Q: The target is a DUF4129 domain-containing protein from Arenimonas: MRGRPKPRDPLEAAWLAFTRRLRRAGLAKRPAEPPLSFGERLSALLPDQADPLRSLSQRYASWRYAPGQMSLDDKARLIAELRAYRPTAARARSGE

The starting binder is a nanobody, numbered sequentially along its chain: EVQLVESGGGLVQAGGSLRLSCVASGITIENNALAWYRQPPGNERDWVATIGKELIRYADSVKGRFTVSRDNAKNTLYLQMNSLEPEDTATYYCWDFFNKIWGQGTLVTVSS

Modelled complex:
């Protein structure tokens, strides 16, 4: 068998897992589509989720294409937000 | 080639109902996300509803009145519109998320 590939950066891994969850819901990223373009398509499909979806895609693109600009705290926050995002119906209001 | 063809529009009185259809070709709607948009005369296109593999979402203005659904065997997306109001008057479009393809639209006119 082929040798193990090099481990992905945790943020890239979180992004890929995020795109995989969206693909299973029918929200597939197109081959070679830039993260910003994907975020805009998602925002058009789910306008009630546009703010978080644009935020995730813009921050990921910024990290990927301008590395070294993101603080460790911001990186950890983005990872957590990518891991938590679900494309399901709007969450139930809490504390009602 | 991907095509979306809307139909079912027409003139209906306020309080009435209409069902729109969007027949897809060149894609399998079961594995894709699709949306309904509408464009009132002289205005921008507004989002109405989205259906994906595991999600359905609606704009607040149509919640409880409109239902999106699909028939995978007919490769067809539906929009059931109940309790129609004059403000629902628009050209209704279906939109394919993956290919970014619009249909030609079907006009719905709701008279008071």

A: Every structure and outcome here comes from computational prediction, with nothing measured in an assay.

Q: The binder's Phe98, in CDR3, packs against target Ala28 and Arg30. What would you expect Phe98Ile to do to binding?

A: Probably weaken it. Ile98 makes a backbone hydrogen bond to Arg30 but loses the packing, which suggests this target loop suits a broad ring better.

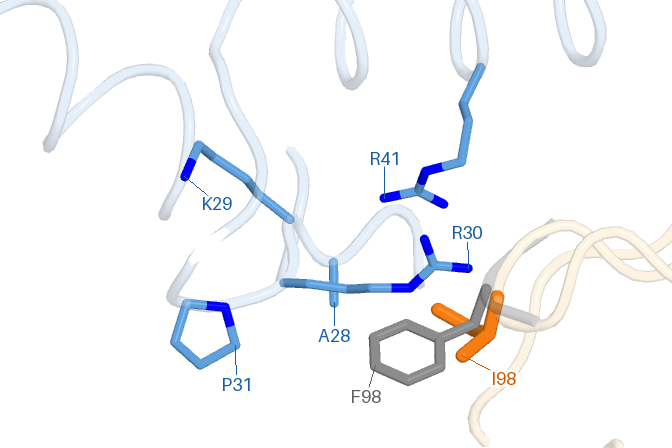
Phe98Ile near target Ala28 and Arg30, with the old side chain gray, the new one orange and target residues blue. The close-ups each come from a single predicted structure, whose polar contacts are dashed; the text counts only contacts that most of the models share.

Q: Phe97 rests against target Leu27, Arg41, Leu42 and Leu45, with a backbone hydrogen bond to Arg41. Does Phe97Ile make the binder stick better?

A: No, predicted binding is far worse, and no reliable pose emerges. Isoleucine is hydrophobic too, but probably cannot fill this leucine-rich patch as the ring does.

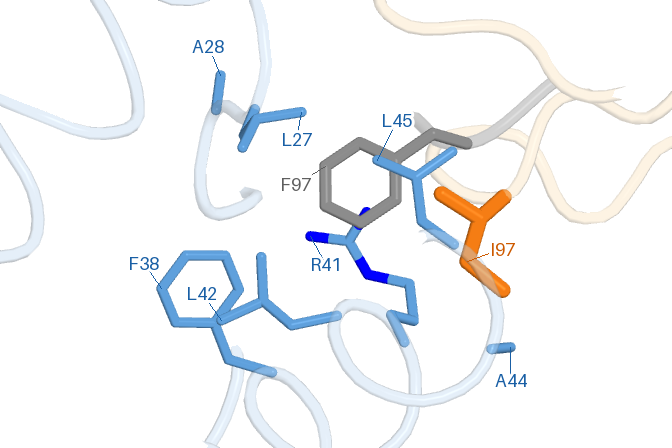
Phe97Ile overlaid on the parent pose, with target Leu27, Arg41, Leu42 and Leu45.

Q: Arg57, in CDR2, forms a salt bridge with target Asp48 and also touches Gln49 and Ala90. If I introduce Arg57Asn, does binding go down?

A: Yes, it is predicted to drop sharply, leaving the pose uncertain. Short, neutral asparagine cannot form the salt bridge, a likely cause.

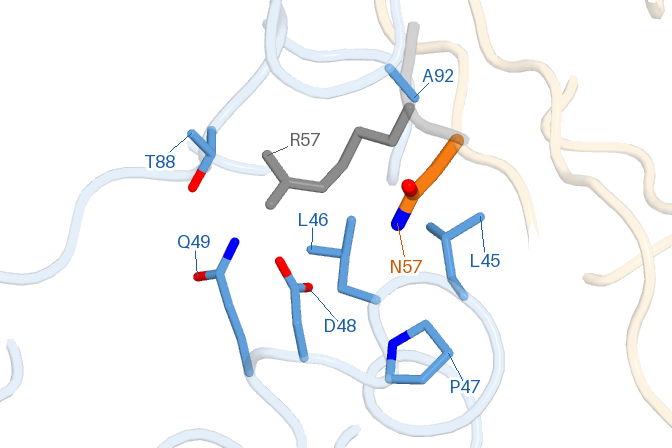
Arg57Asn near target Leu46, Asp48 and Gln49.

Q: In CDR2, Thr50 packs against target Leu45 and hydrogen bonds to its backbone, while Glu54 has no consistent contact. Is Thr50Phe with Glu54Met worth pursuing?

A: No, the pair is predicted to bind far worse, with no dependable pose. Phenylalanine removes the hydroxyl and may crowd Leu45, though neither change is tested alone.

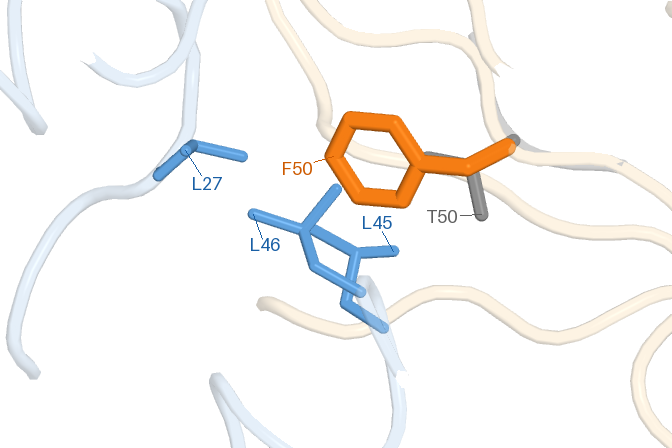
Thr50Phe overlaid on the parent pose, with target Leu27, Leu45 and Leu46.

Q: What would you expect from Thr50Val with Phe98Gln, at the binder's contacts with target Leu45 and with Ala28 and Arg30?

A: Probably much weaker binding, and the pose is unresolved. Valine has threonine's shape without its hydroxyl, and glutamine lacks a ring. Either loss could be responsible.

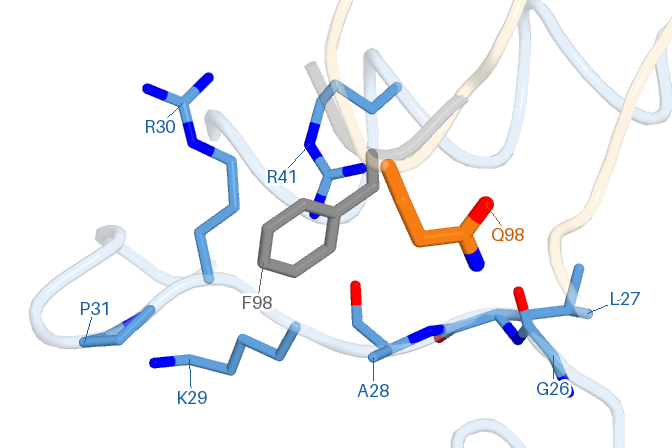
Phe98Gln overlaid on the parent pose, with target Ala28, Arg30 and Pro31.

Q: Arg57 pairs with target Asp48, and CDR3's Lys100 lies against target Arg41. Does Arg57Glu with Lys100Leu improve binding?

A: No, predicted binding is much worse, without a trustworthy pose. Glutamate would likely repel Asp48, but the leucine's share cannot be separated out.

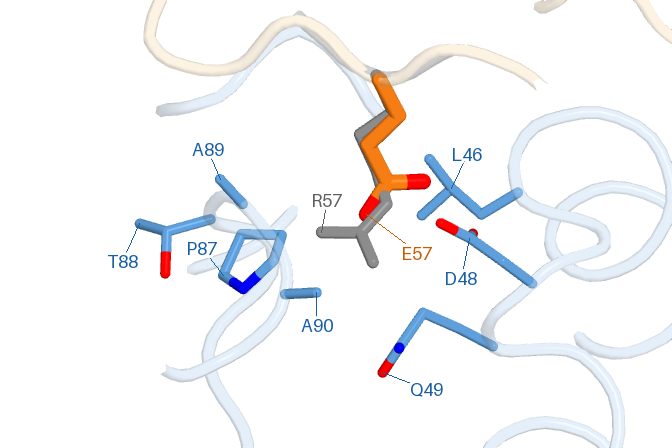
Arg57Glu overlaid on the parent pose, with target Asp48, Gln49 and Ala90.

Q: If I combine Arg57Lys, at the salt bridge to target Asp48, with Phe98Asp, beside target Ala28 and Arg30, does binding go down?

A: Yes, steeply in the prediction, and no clear pose remains. Lysine keeps the charge but has less reach, while aspartate gives up the ring's packing. Whether lysine alone would serve stays open.

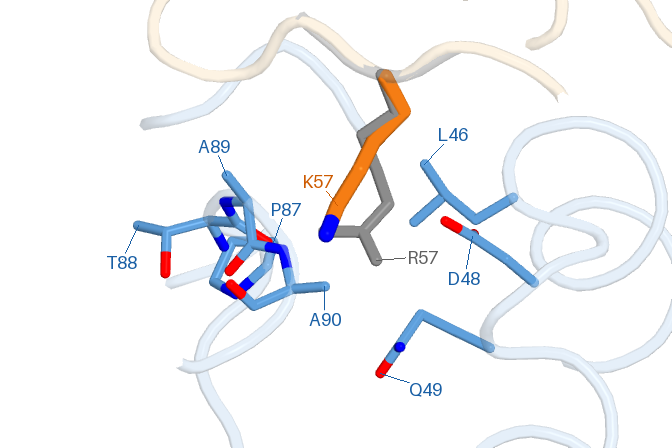
Arg57Lys overlaid on the parent pose, with target Asp48, Gln49 and Ala90.

Q: Asn32, in CDR1, only grazes target Gly26. Is Asn32Thr worth pursuing?

A: Not for binding, which is predicted to be about the same. Threonine also just brushes Gly26, so little seems to depend on this side chain. The parent sequence stays.

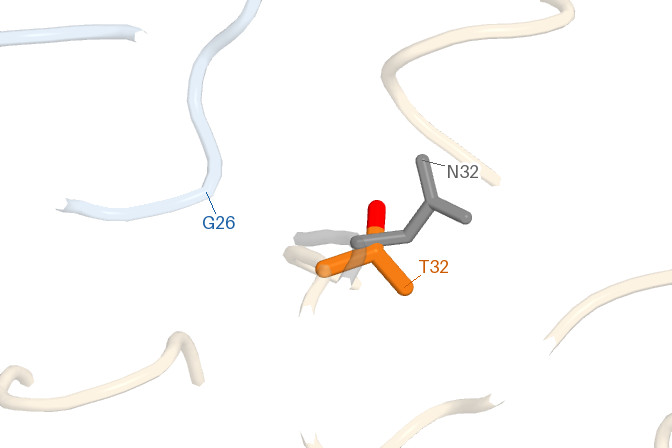
Asn32Thr beside target Gly26.

Q: What would you expect from Arg57Leu alone, replacing the partner of target Asp48?

A: Probably a large loss of binding, with no settled pose. Hydrophobic bulk apparently cannot stand in for the charge pairing.

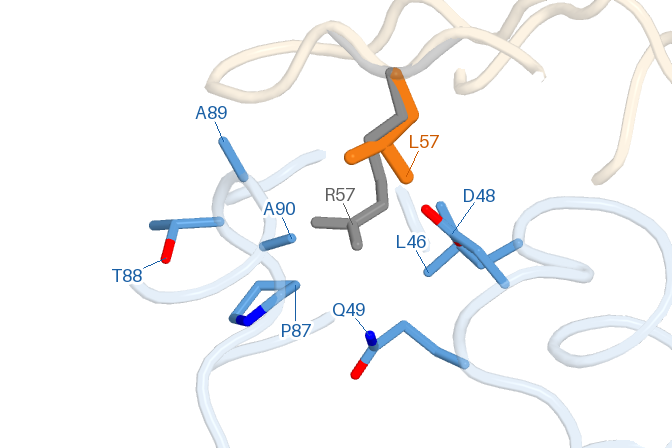
Arg57Leu overlaid on the parent pose, with target Leu46, Asp48 and Gln49.

Q: Lys53, in CDR2, packs against target Ala25, and their backbones share a hydrogen bond. Does Lys53Leu make the binder stick better?

A: No, predicted binding is far worse, and the pose becomes unreliable. Leucine could make the same backbone bond, so the contacts do not readily explain this.

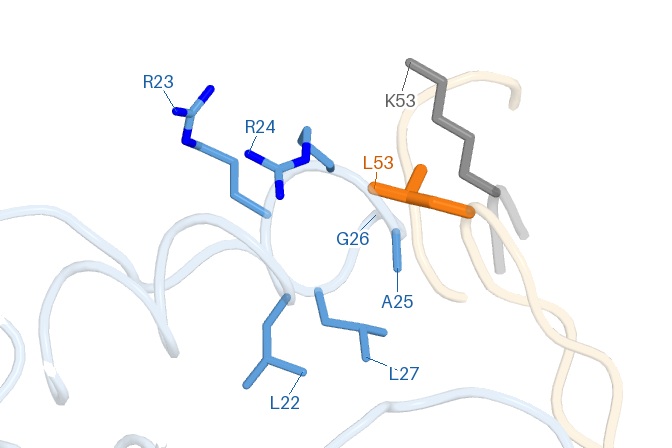
Lys53Leu overlaid on the parent pose, with target Arg24, Ala25 and Gly26.

Q: If I introduce Arg57Ala, trimming the side chain that reaches target Asp48, Gln49 and Ala90, does binding go down?

A: Yes, the predicted fall is large, with no convincing pose. Alanine adds nothing likely to clash, so the loss of arginine's own interactions is the probable cause.

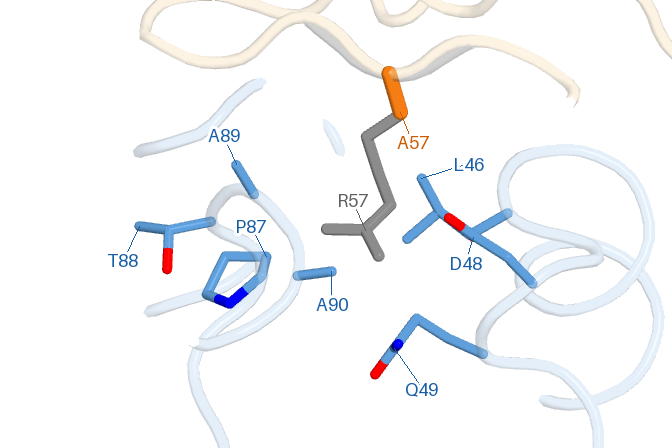
Arg57Ala overlaid on the parent pose, with target Asp48, Gln49 and Ala90.

Q: Asn31, in CDR1, makes only glancing contact with target Gly26. Is Asn31Ser worth pursuing?

A: Not for binding, which is essentially unchanged in the prediction. Serine is just as peripheral, and the change is not carried forward.

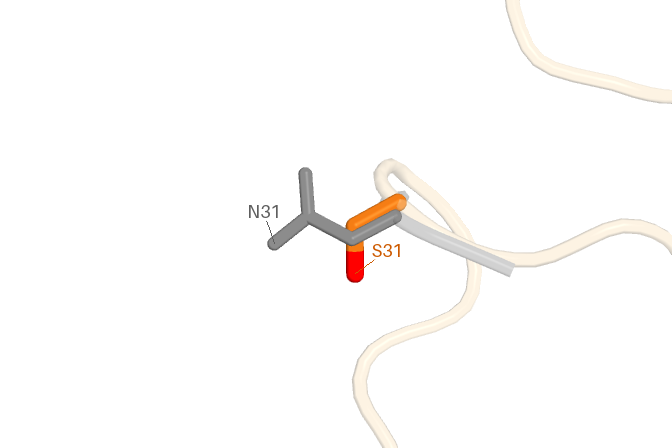
Asn31Ser, with no target residue close enough to be drawn.

Q: Glu54 has no consistent target contact, and Phe98 packs against target Ala28 and Arg30. What would you expect from Glu54Arg with Phe98Trp?

A: Probably stronger binding, and this becomes the parent sequence. Trp98 keeps the packing and adds a backbone hydrogen bond to Arg30, while the binder's Leu55 gains contact with target Leu46. Arg54 finds no steady partner. The larger ring is a plausible reason, especially as Ile98 made that bond without benefit, but neither change is isolated.

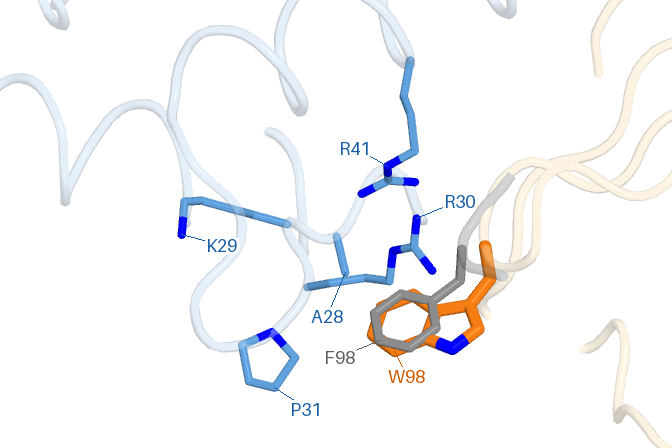
Phe98Trp near target Ala28, Arg30 and Pro31.

Q: Does Lys53Pro, at the packing contact and backbone bond with target Ala25, improve binding?

A: No, predicted binding is worse. Pro53 packs against Ala25 and Gly26, and the binder's Ala33 also packs against Gly26. However, the backbone bond is lost, and the binder's Arg54 comes near the like charge of target Arg24. Proline's rigid backbone, which lacks an amide hydrogen, may fit this spot poorly.

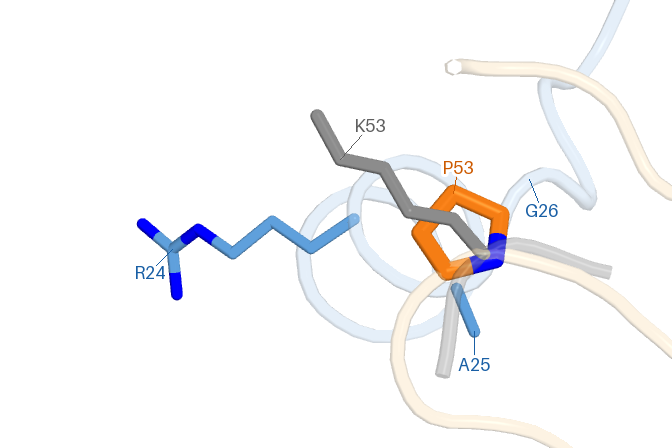
Lys53Pro near target Arg24, Ala25 and Gly26.

Q: Lys53 bonds to target Ala25, and Arg57 now touches target Leu46 and Gln49 while pairing with Asp48. If I introduce Lys53Glu with Arg57Ile, does binding go down?

A: Yes, it is predicted to drop a long way, and the pose is in doubt. Isoleucine forfeits the salt bridge, which could suffice, so the glutamate's effect is unclear.

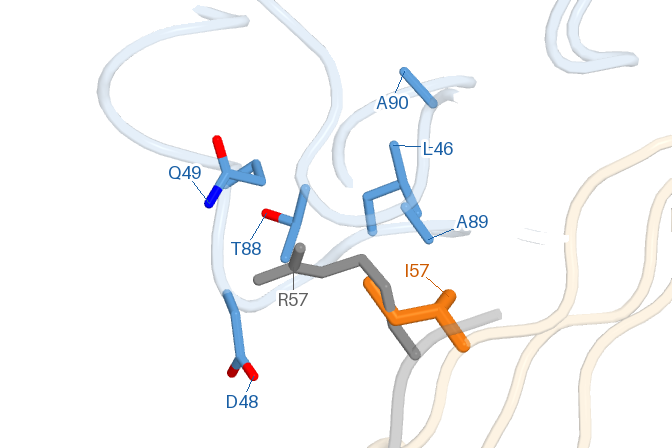
Arg57Ile near target Leu46, Asp48 and Gln49.

Q: Gly52, in CDR2, lightly brushes target Ala25. Is Gly52Ala worth pursuing?

A: Yes, it is predicted to bind better and joins the parent sequence. Ala52 itself only skims target Ala25, Gly26 and Leu27, but its neighbors shift. Arg54 gains packing and a backbone hydrogen bond with Ala25, and Arg57 hydrogen bonds to target Thr88. Meanwhile, Ala33 loses its backbone bond to Gly26, and Lys53 its packing on Ala25. Alanine is less flexible than glycine and may steady the loop in a better-fitting shape.

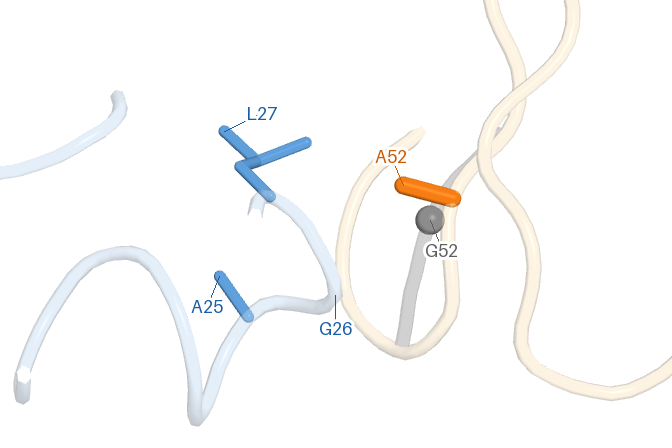
Gly52Ala near target Ala25, Gly26 and Leu27.

Q: Lys53 now holds target Ala25 only through the backbone. What would you expect from Lys53Asp?

A: Probably far weaker binding, with no credible pose. Leucine, proline and aspartate all fare worse here, so lysine may support the loop's shape, though the contacts do not show how.

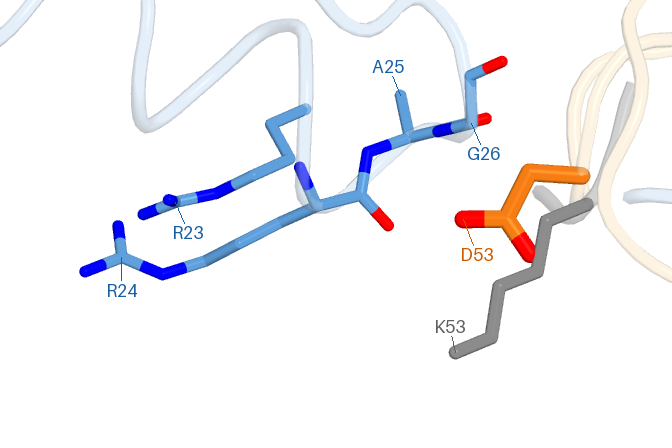
Lys53Asp overlaid on the parent pose, with target Arg23, Arg24 and Ala25.

Q: Phe97 still contacts target Leu27, Arg41, Leu42 and Leu45. Does Phe97Leu make the binder stick better?

A: No, predicted binding is far worse. Leu97 touches Arg41, Ala44 and Leu45, but loses Leu27, Leu42 and the backbone bond to Arg41. The binder's Trp95 also loses target Leu45, Trp98 loses Ala28, and Arg57 loses its bond to Thr88. New packing of Ala52 on target Gly26 and Leu55 on Thr88 does not compensate. As with isoleucine, the smaller side chain probably underfills the patch.

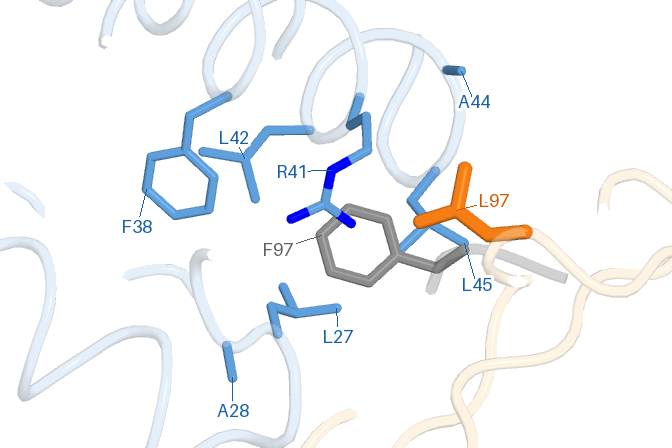
Phe97Leu near target Leu27, Arg41, Leu42 and Leu45.

Q: Lys100 lies against target Arg41. If I introduce Lys100Gln, does binding go down?

A: No, it is predicted to go up, and the change is kept. Gln100 still packs against Arg41, while the binder's Leu55 gains contact with target Thr88 and Arg57 loses its bond there. Glutamine probably helps by preserving the contact without placing a positive charge beside arginine.

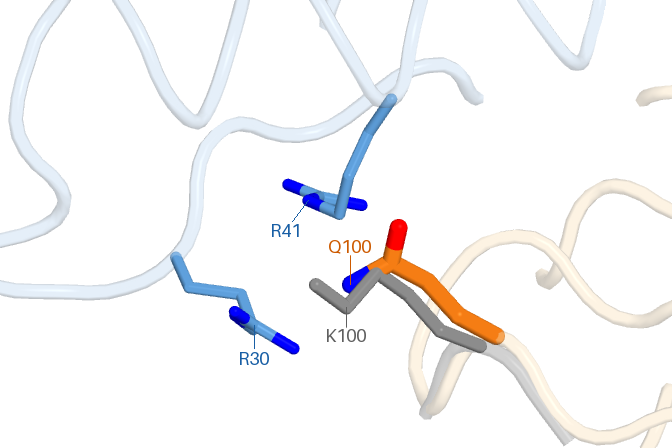
Lys100Gln near target Arg30 and Arg41.

Q: Which design comes out best overall?

A: The one carrying Gly52Ala, Glu54Arg, Phe98Trp and Lys100Gln, which has a confidently modelled interface and is predicted to bind far better than the start: EVQLVESGGGLVQAGGSLRLSCVASGITIENNALAWYRQPPGNERDWVATIAKRLIRYADSVKGRFTVSRDNAKNTLYLQMNSLEPEDTATYYCWDFWNQIWGQGTLVTVSS

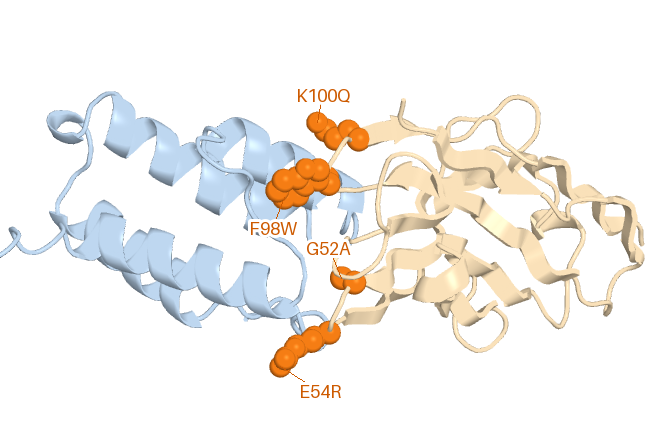
The final complex, with the target pale blue, the binder pale orange and side chains that differ from the start as orange spheres.

Q: What does this target want from a binder?

A: The predictions favor aromatic CDR3 side chains: Phe97 against target Leu27, Leu42 and Leu45, Trp95 beside it on Ala44 and Leu45, and a broad ring such as Trp98 along Ala28, Arg30 and Pro31. Next to target Arg41, neutral Gln100 is preferred to lysine.

In CDR2, they favor Arg57 for the salt bridge to target Asp48, alanine at 52, and Lys53, whose backbone bonds to target Ala25. Arg54 also bonds there, despite lying near target Arg24. Thr50's hydroxyl, bonded to the backbone of target Leu45, looks worth keeping, though it is only changed in pairs.

The framework contributes too, although no trial probes it: Tyr37 bonds to the backbone of target Ala44, Trp47 covers Pro47 and Asp48, and Asp60 pairs with Arg91. Conservative changes at binder positions 31 and 32 make little predicted difference.

The predictions argue against trading the rings at 97 or 98 for smaller aliphatic side chains, removing the charge at 57, or replacing Lys53.